# Mutational analysis of a nanobody designed against a *Shewanella* molybdenum cofactor guanylyltransferase

Target, molybdenum cofactor guanylyltransferase from *Shewanella*: MPRQIDAVVLAGGKARRMDGDDKGLVLLAGQPLIVHTLNRLKNQVTRILINANRNGDRYANFGHQVISDGNLDFAGPLAGILSALHHTSAELLLVVPCDCPQLPEDLLPRLLAGLEQENAELAIACDAQRSHPVVMLLRTELKQAIADYLSTGERRVEHWCQSRKLAKVSFADKPGAFTNLNTKDELTQWEQTNH

Starting nanobody (both chains are numbered sequentially): QVQLQESGGGLVQAGGSLRLSCAVSGSISSINIMGWYRQAPGKQREFVASITDDGTTSYRDSVKGRFTISRDNAKNTVYLQMNSLKPEDTAVYYCNAVVRIDVVRNLYEVYWGQGTQVTVSS

A model of the two together, with the target as the first chain:
């Protein structure tokens, strides 16, 4: 059966700050980090939502709908995912953080293959070192399950993922693909090696 | 109706070579990515190699330098050349194709083949 797939890029929350700056808007090689991430997605998805709780007017300039967490402000990435689930009629939602300039251009097809092969509710990306639960493809029918989890006061993404039928999809062939650039030194290093 | 058919599997001694083929039949305009996965007895299916429609390849680390994926877009066929085979390469090899069948609505479909057995004896 064909699958309609939308994406959300997570740019919200206090944990996404870099020296007080909104991380998605910090420049890397002259372009905001989120623009690098959006460029890695442009040939994989058509409809992208940007989840942001600050600077909505600035994020709106990147050509995609901006959504906020609403009543679940600062409840972590699952709040942003839940907000996106309220704004999509697709069967699957791809979730990525805003600060992955090396995001694989085969990310969605490989997550989809893993999800389907395991008949899973969601798939997360892994590299050689760890899982990356905020790089996720999930069935949008999970909206209520996420809402229920958050209503208990829990918010940890990986804990929730492990309670579901989860496919772990390896991207060990792409070292550094999910590296988050969290400091100005890391941004400078990236610019010097990736022009 | 889209179907994938693998061929080229078999029994080979360690150090040998095999070439797998996967033909995609049916009416499709383009295939975003084609790939090979494998499953050894008692293990989960694992990624081996993929190739995008523009020719970008990806490989599992344990097969880099030994396996080469290629595709013939005119024939909708993907190949896996497997050199320097090792007993740990023994598995059923599955072809897949991921097709973005509608760009505007972003509709995707995944197709899997039936698998072909590769057995590498020591």

All structures and binding outcomes described here were computed, and none was measured.

## Design 1: E109P

The E109P mutation in CDR3 was predicted to be severely damaging. In the parent sequence, the best design at each stage, Glu109 lay against Met1 and Pro2 of the target. The proline variant could not be placed reliably. Proline restricts the backbone and lacks an amide hydrogen, so it may have distorted the stretch of CDR3 that ran alongside the target's N-terminus.

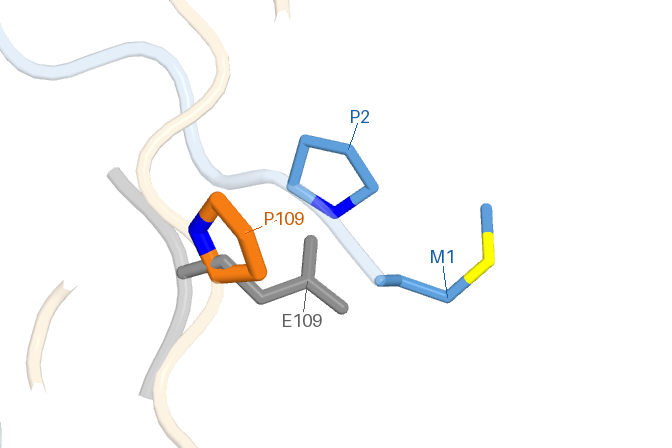
E109P overlaid on the parent's pose near target Met1 and Pro2, with the old side chain in gray, the new one in orange and target residues in blue. Here and below, any dashes link polar atoms that lie close in one sampled model; the text goes by what most predictions agree on, which may be fewer bonds.

## Design 2: R100N

Predicted affinity decreased sharply with R100N. Arg100 of CDR3 had reached into a target loop, hydrogen bonding to the Asn43 backbone and to Thr46 while resting on Val45. No dependable complex emerged with asparagine, which can also donate hydrogen bonds but is uncharged and was probably too short to span these residues.

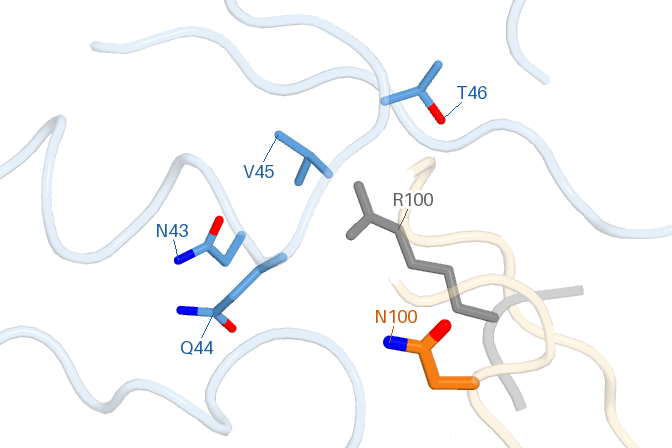
R100N beside target Asn43, Gln44, Val45 and Thr46.

## Design 3: I101A/Y108H

The CDR3 pair I101A/Y108H was strongly disfavored by the calculation. Ala101 still touched the target's Pro2, as isoleucine had, and the binder's Leu107 gained contact there. His108 preserved the tyrosine's main-chain hydrogen bond with target Arg3 and its bond to the Gln44 backbone, but no longer packed against target Ile5, Leu108 and Leu112. The binder also lost hydrogen bonds from Arg100 and Val103 to Thr46, and the main-chain pairing of Asn106 with Ile5.

A smaller, more polar ring plausibly suited this hydrophobic patch poorly, although its effect could not be separated from that of I101A.

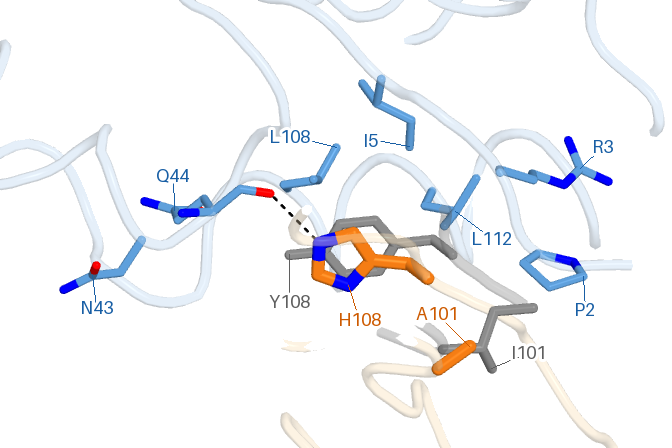
I101A/Y108H with target residues including Pro2, Arg3, Ile5, Gln44, Leu108 and Leu112.

## Design 4: I33V/N106F

Combining I33V in CDR1 with N106F in CDR3 was expected to reduce affinity greatly, and it left the binding mode uncertain. Ile33 had rested on the target's helical Pro109. Asn106 had hydrogen bonded to the backbone of target Ile5 through both its main chain and its side chain, and had lain against Val45 and Thr46. Phenylalanine is bulkier and has no amide to offer that backbone, while valine shortens the reach toward Pro109. Either mutation could have been responsible.

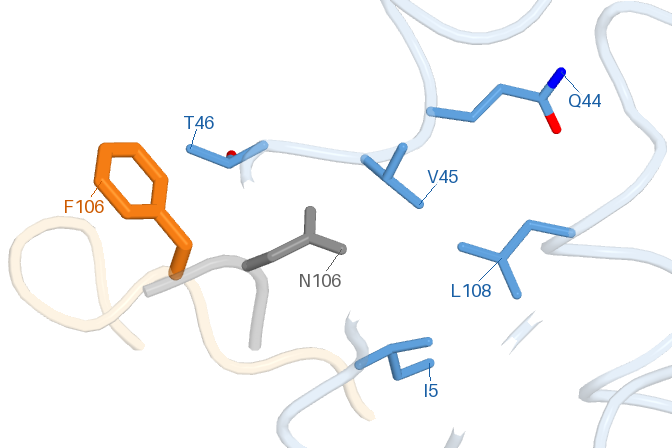
N106F overlaid on the parent's pose near target Ile5, Gln44, Val45, Thr46 and Leu108.

## Design 5: N96Q

N96Q, at the base of CDR3, produced a large decrease in predicted affinity. Both asparagine and glutamine only grazed the target's Ala113, and the binder's Ser50 even acquired a hydrogen bond to target Asp106. The contacts did not account for the loss.

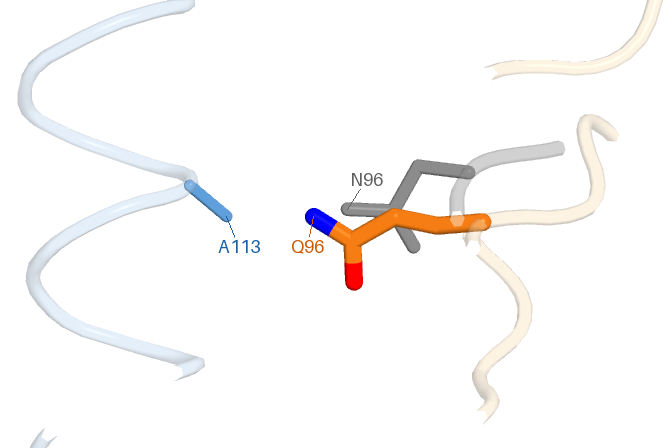
N96Q next to target Ala113.

## Design 6: S58I

The calculation disfavored S58I in CDR2. The serine had hydrogen bonded to Asp106 and Lys174 of the target, whereas isoleucine instead leaned against target Arg110. The new packing apparently did not make up for removing a hydroxyl from between two charged side chains.

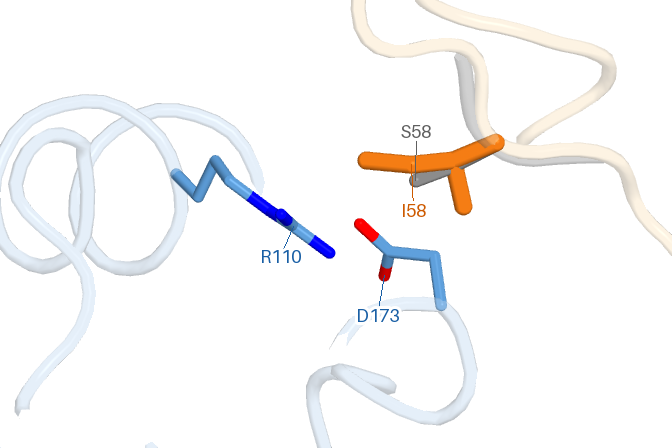
S58I near target Arg110 and Asp173, with the parent binder overlaid on the new pose.

## Design 7: S58Y

At the same position, S58Y was predicted to be highly damaging. The variant had no well-defined pose to compare with the serine's bonds to target Asp106 and Lys174. Tyrosine retains a hydroxyl but holds it much farther from the backbone. Together, the two substitutions suggested that this site needed a side chain that was small as well as polar.

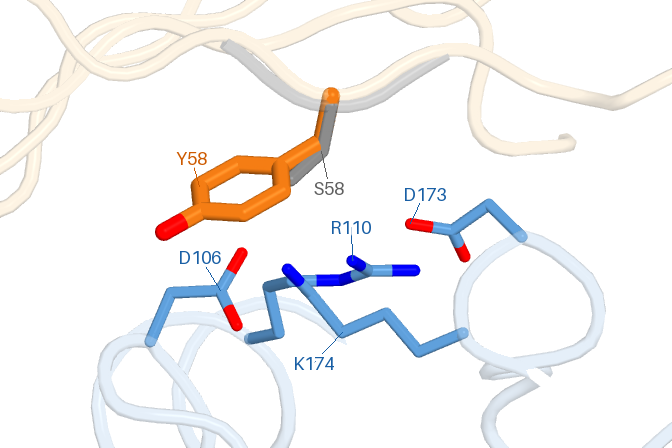
S58Y overlaid on the parent's pose among target Asp106, Arg110, Asp173 and Lys174.

## Design 8: Y59W/N106H

Predicted affinity decreased steeply for Y59W/N106H, which could not be positioned on the target with confidence. Tyr59 of CDR2 had only brushed the target's Asp173, whereas Asn106 had been closely engaged with target Ile5, Val45 and Thr46. Histidine is polar, but its ring may not have reproduced the geometry of the asparagine amide. A penalty from the larger tryptophan remained equally possible.

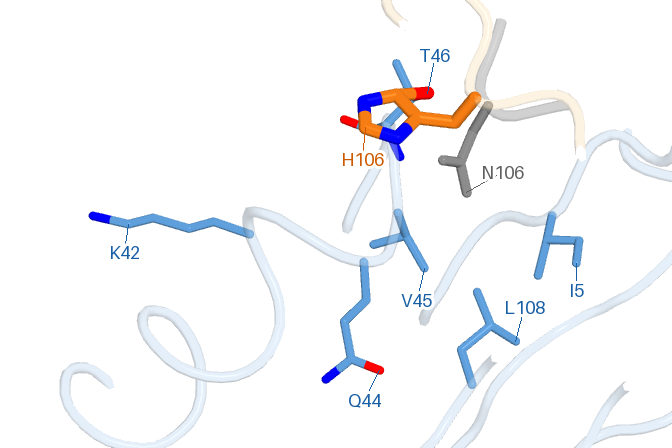
N106H near target Ile5, Lys42, Gln44, Val45, Thr46 and Leu108.

## Design 9: Y59R

The CDR2 mutation Y59R was expected to enhance affinity, and this design became the parent sequence. Like tyrosine, arginine made only marginal contact with the target's Asp173. A positive charge in the vicinity of that carboxylate may have contributed a longer-range attraction, but no salt bridge appeared and the contacts left the gain unexplained.

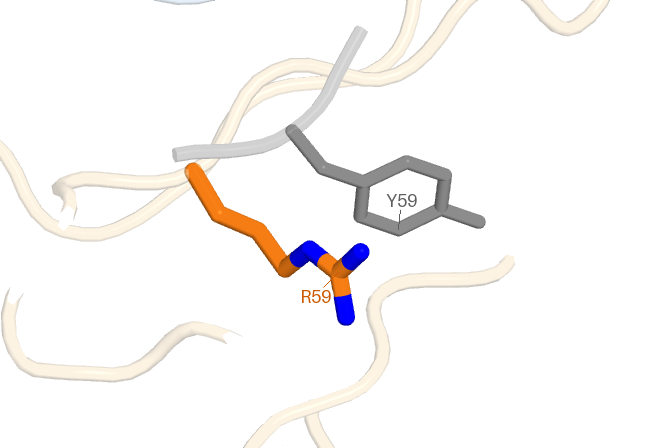
Y59R, with no target residue close enough to be drawn.

## Design 10: L107R

Introduced into the Y59R parent, L107R was predicted to be very damaging. Arginine lay against the target's Gln4, as this CDR3 leucine had. Elsewhere, the binder's Val110 lost contact with target Glu116, while Ser50 gained a hydrogen bond to Asp106 and Asn106 gained one to the Thr46 backbone. These mixed changes offered no clear explanation, although a positive charge close to the target's Arg3 may have been unfavorable.

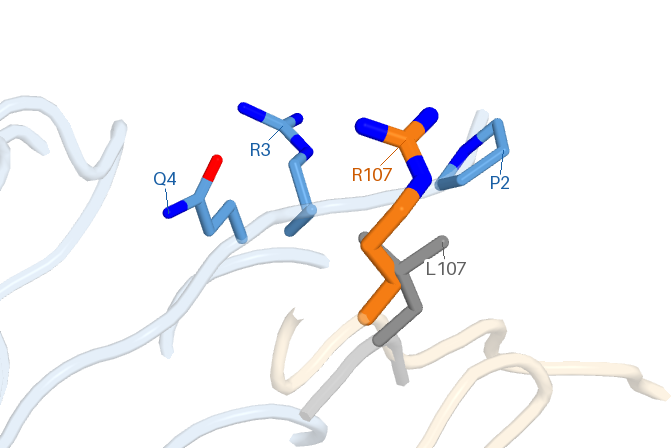
L107R beside target Pro2, Arg3 and Gln4.

## Design 11: T52N/L107R

T52N/L107R was likewise expected to reduce affinity substantially. In the parent sequence, Thr52 of CDR2 had contacted the target's Asp106 and Leu107 its Gln4, but the double mutant gave no trustworthy pose. Because L107R had been strongly disfavored alone, the result showed only that T52N did not rescue it.

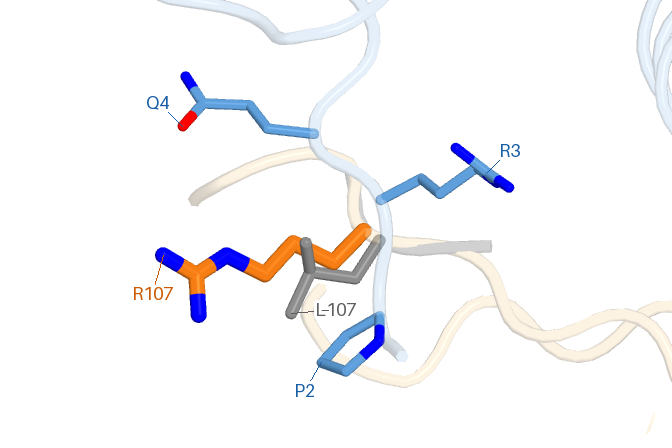
L107R in the double mutant, near target Pro2, Arg3 and Gln4.

## Design 12: I33F/Y108F

Predicted affinity increased with I33F/Y108F, and both mutations joined Y59R in the parent sequence. In CDR1, Phe33 kept the isoleucine's contacts with target Pro109 and Arg110 and extended to Asp106. In CDR3, Phe108 retained the main-chain bond with target Arg3 and the packing against target Ile5 and Leu108, while giving up Leu112 and the hydrogen bond to the Gln44 backbone. The binder's Tyr37 also came to rest on Ala113, and its Ser50 bonded to Asp106.

The larger ring at position 33 may have covered the start of the target helix more fully. The comparison with histidine in design 3 hinted that hydrophobicity mattered more at position 108 than the bond to Gln44. Neither mutation was tested alone, however, so the credit belonged to the pair.

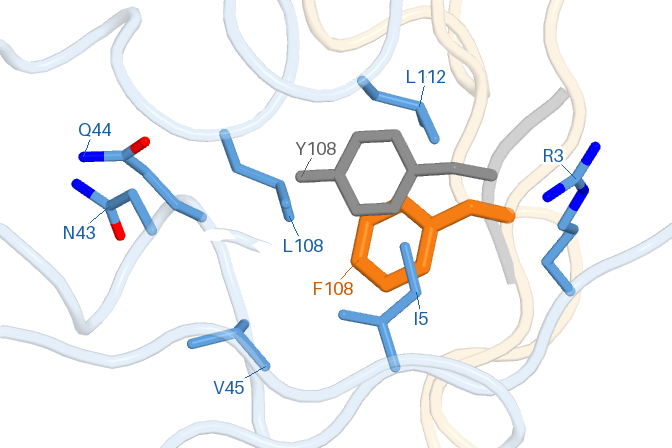
Y108F with target residues including Arg3, Ile5, Gln44, Val45, Leu108 and Leu112.

## Design 13: S50P

S50P was expected to reduce affinity. Ser50 of CDR2 had hydrogen bonded to the target's Asp106, whereas proline made no consistent contact. The binder's Ser58 also lost its bond to Asp106, and Tyr37 left Ala113. The binder's Asp54 moved away from the similarly charged target Glu105, but any relief was evidently insufficient. Proline probably both removed a useful hydroxyl and disturbed the neighboring backbone.

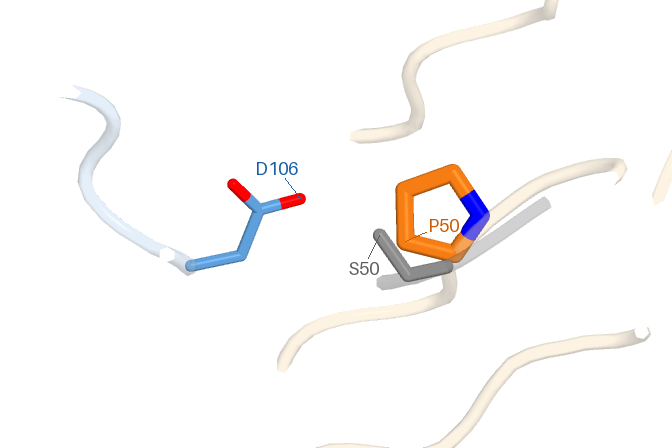
S50P next to target Asp106.

## Design 14: V103I

V103I was predicted to be tolerated, with essentially no change, and the parent sequence was retained. By this stage Val103 of CDR3 scarcely reached the target's Thr46, and isoleucine did no more. The added carbon presumably had little to pack against at this edge of the interface.

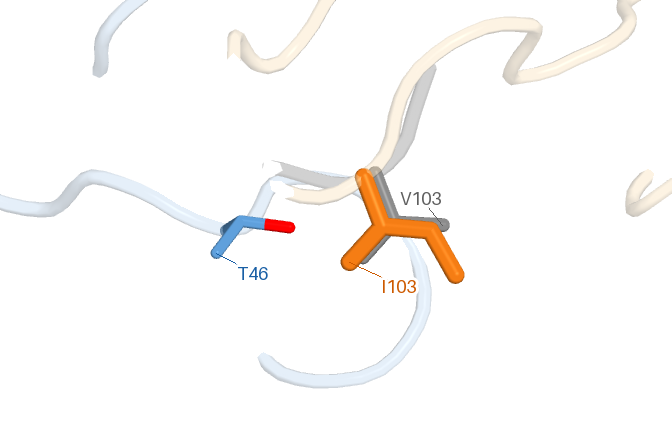
V103I near target Thr46.

## Design 15: V110L

The calculation favored V110L, which was carried into the parent sequence. This CDR3 valine had contacted Leu112 and Glu116 on the target helix. Leucine kept Leu112 and exchanged Glu116 for Ala113, a more uniformly nonpolar setting that probably suited its longer side chain.

The surrounding interface shifted as well. The binder's Phe108 moved from target Ile5 and Leu108 to Val45, its Thr52 met Glu105, and the main chain of Asn106 bonded to Thr46 while Arg100 lost its bond there. The benefit may therefore have arisen partly from repacking.

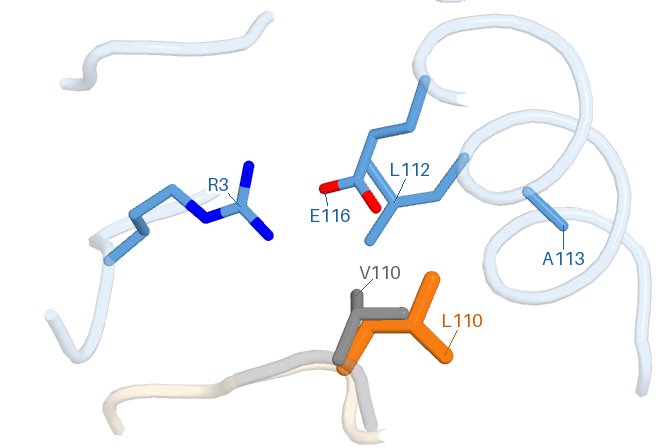
V110L with target Arg3, Leu112, Ala113 and Glu116.

## Design 16: V98D/N106L

The CDR3 combination V98D/N106L caused a major decrease in predicted affinity and yielded no credible complex. Val98 had packed against the target's Pro109, and Asn106 now hydrogen bonded to the backbone of target Val45 and Thr46. Aspartate would place a charge against a nonpolar ring, and the leucine side chain cannot form hydrogen bonds. Both were plausible causes. Every design that replaced Asn106 was strongly disfavored, but each also carried a second mutation.

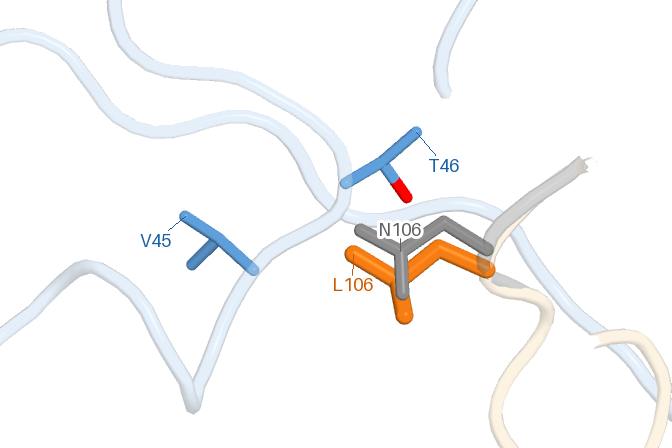
N106L beside target Val45 and Thr46.

## The final design

The best design overall was design 15, carrying I33F/Y59R/Y108F/V110L. Its predicted affinity was far higher than that of the starting nanobody, and its interface was modelled with confidence.

Final sequence: QVQLQESGGGLVQAGGSLRLSCAVSGSISSINFMGWYRQAPGKQREFVASITDDGTTSRRDSVKGRFTISRDNAKNTVYLQMNSLKPEDTAVYYCNAVVRIDVVRNLFELYWGQGTQVTVSS

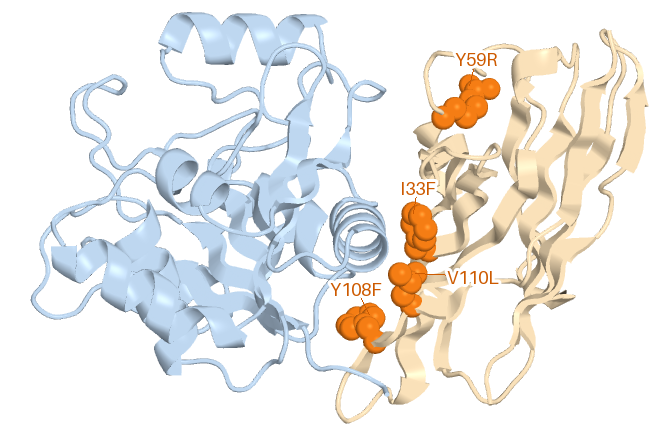
The final complex, with the target in pale blue, the binder in pale orange and side chains that differ from the start as orange spheres.

## What the predictions favored

On the target helix bearing Pro109, Arg110, Leu112 and Ala113, the predictions favored hydrophobic cover from binder Phe33, Val98 and Leu110, supported by framework Tyr37, Phe47 and Trp112. Along the target's N-terminus and the Val45 loop, they favored a CDR3 with leucine at 107, a nonpolar ring at 108 and main-chain pairing with Arg3. Asparagine at 106 appeared worth keeping for its bonds to the target backbone, as did arginine at 100, although its contacts were not prominent in the final model. Target Asp106 and Lys174 were best served by small hydroxyl side chains at binder positions 50 and 58. Arginine was preferred at the peripheral position 59.

The calculations argued against proline at binder positions 50 and 109, larger side chains at 58, asparagine at 100, glutamine at 96 and arginine at 107. On the weaker evidence of double mutants, they also disfavored replacing Asn106, or introducing aspartate at 98 or histidine at 108.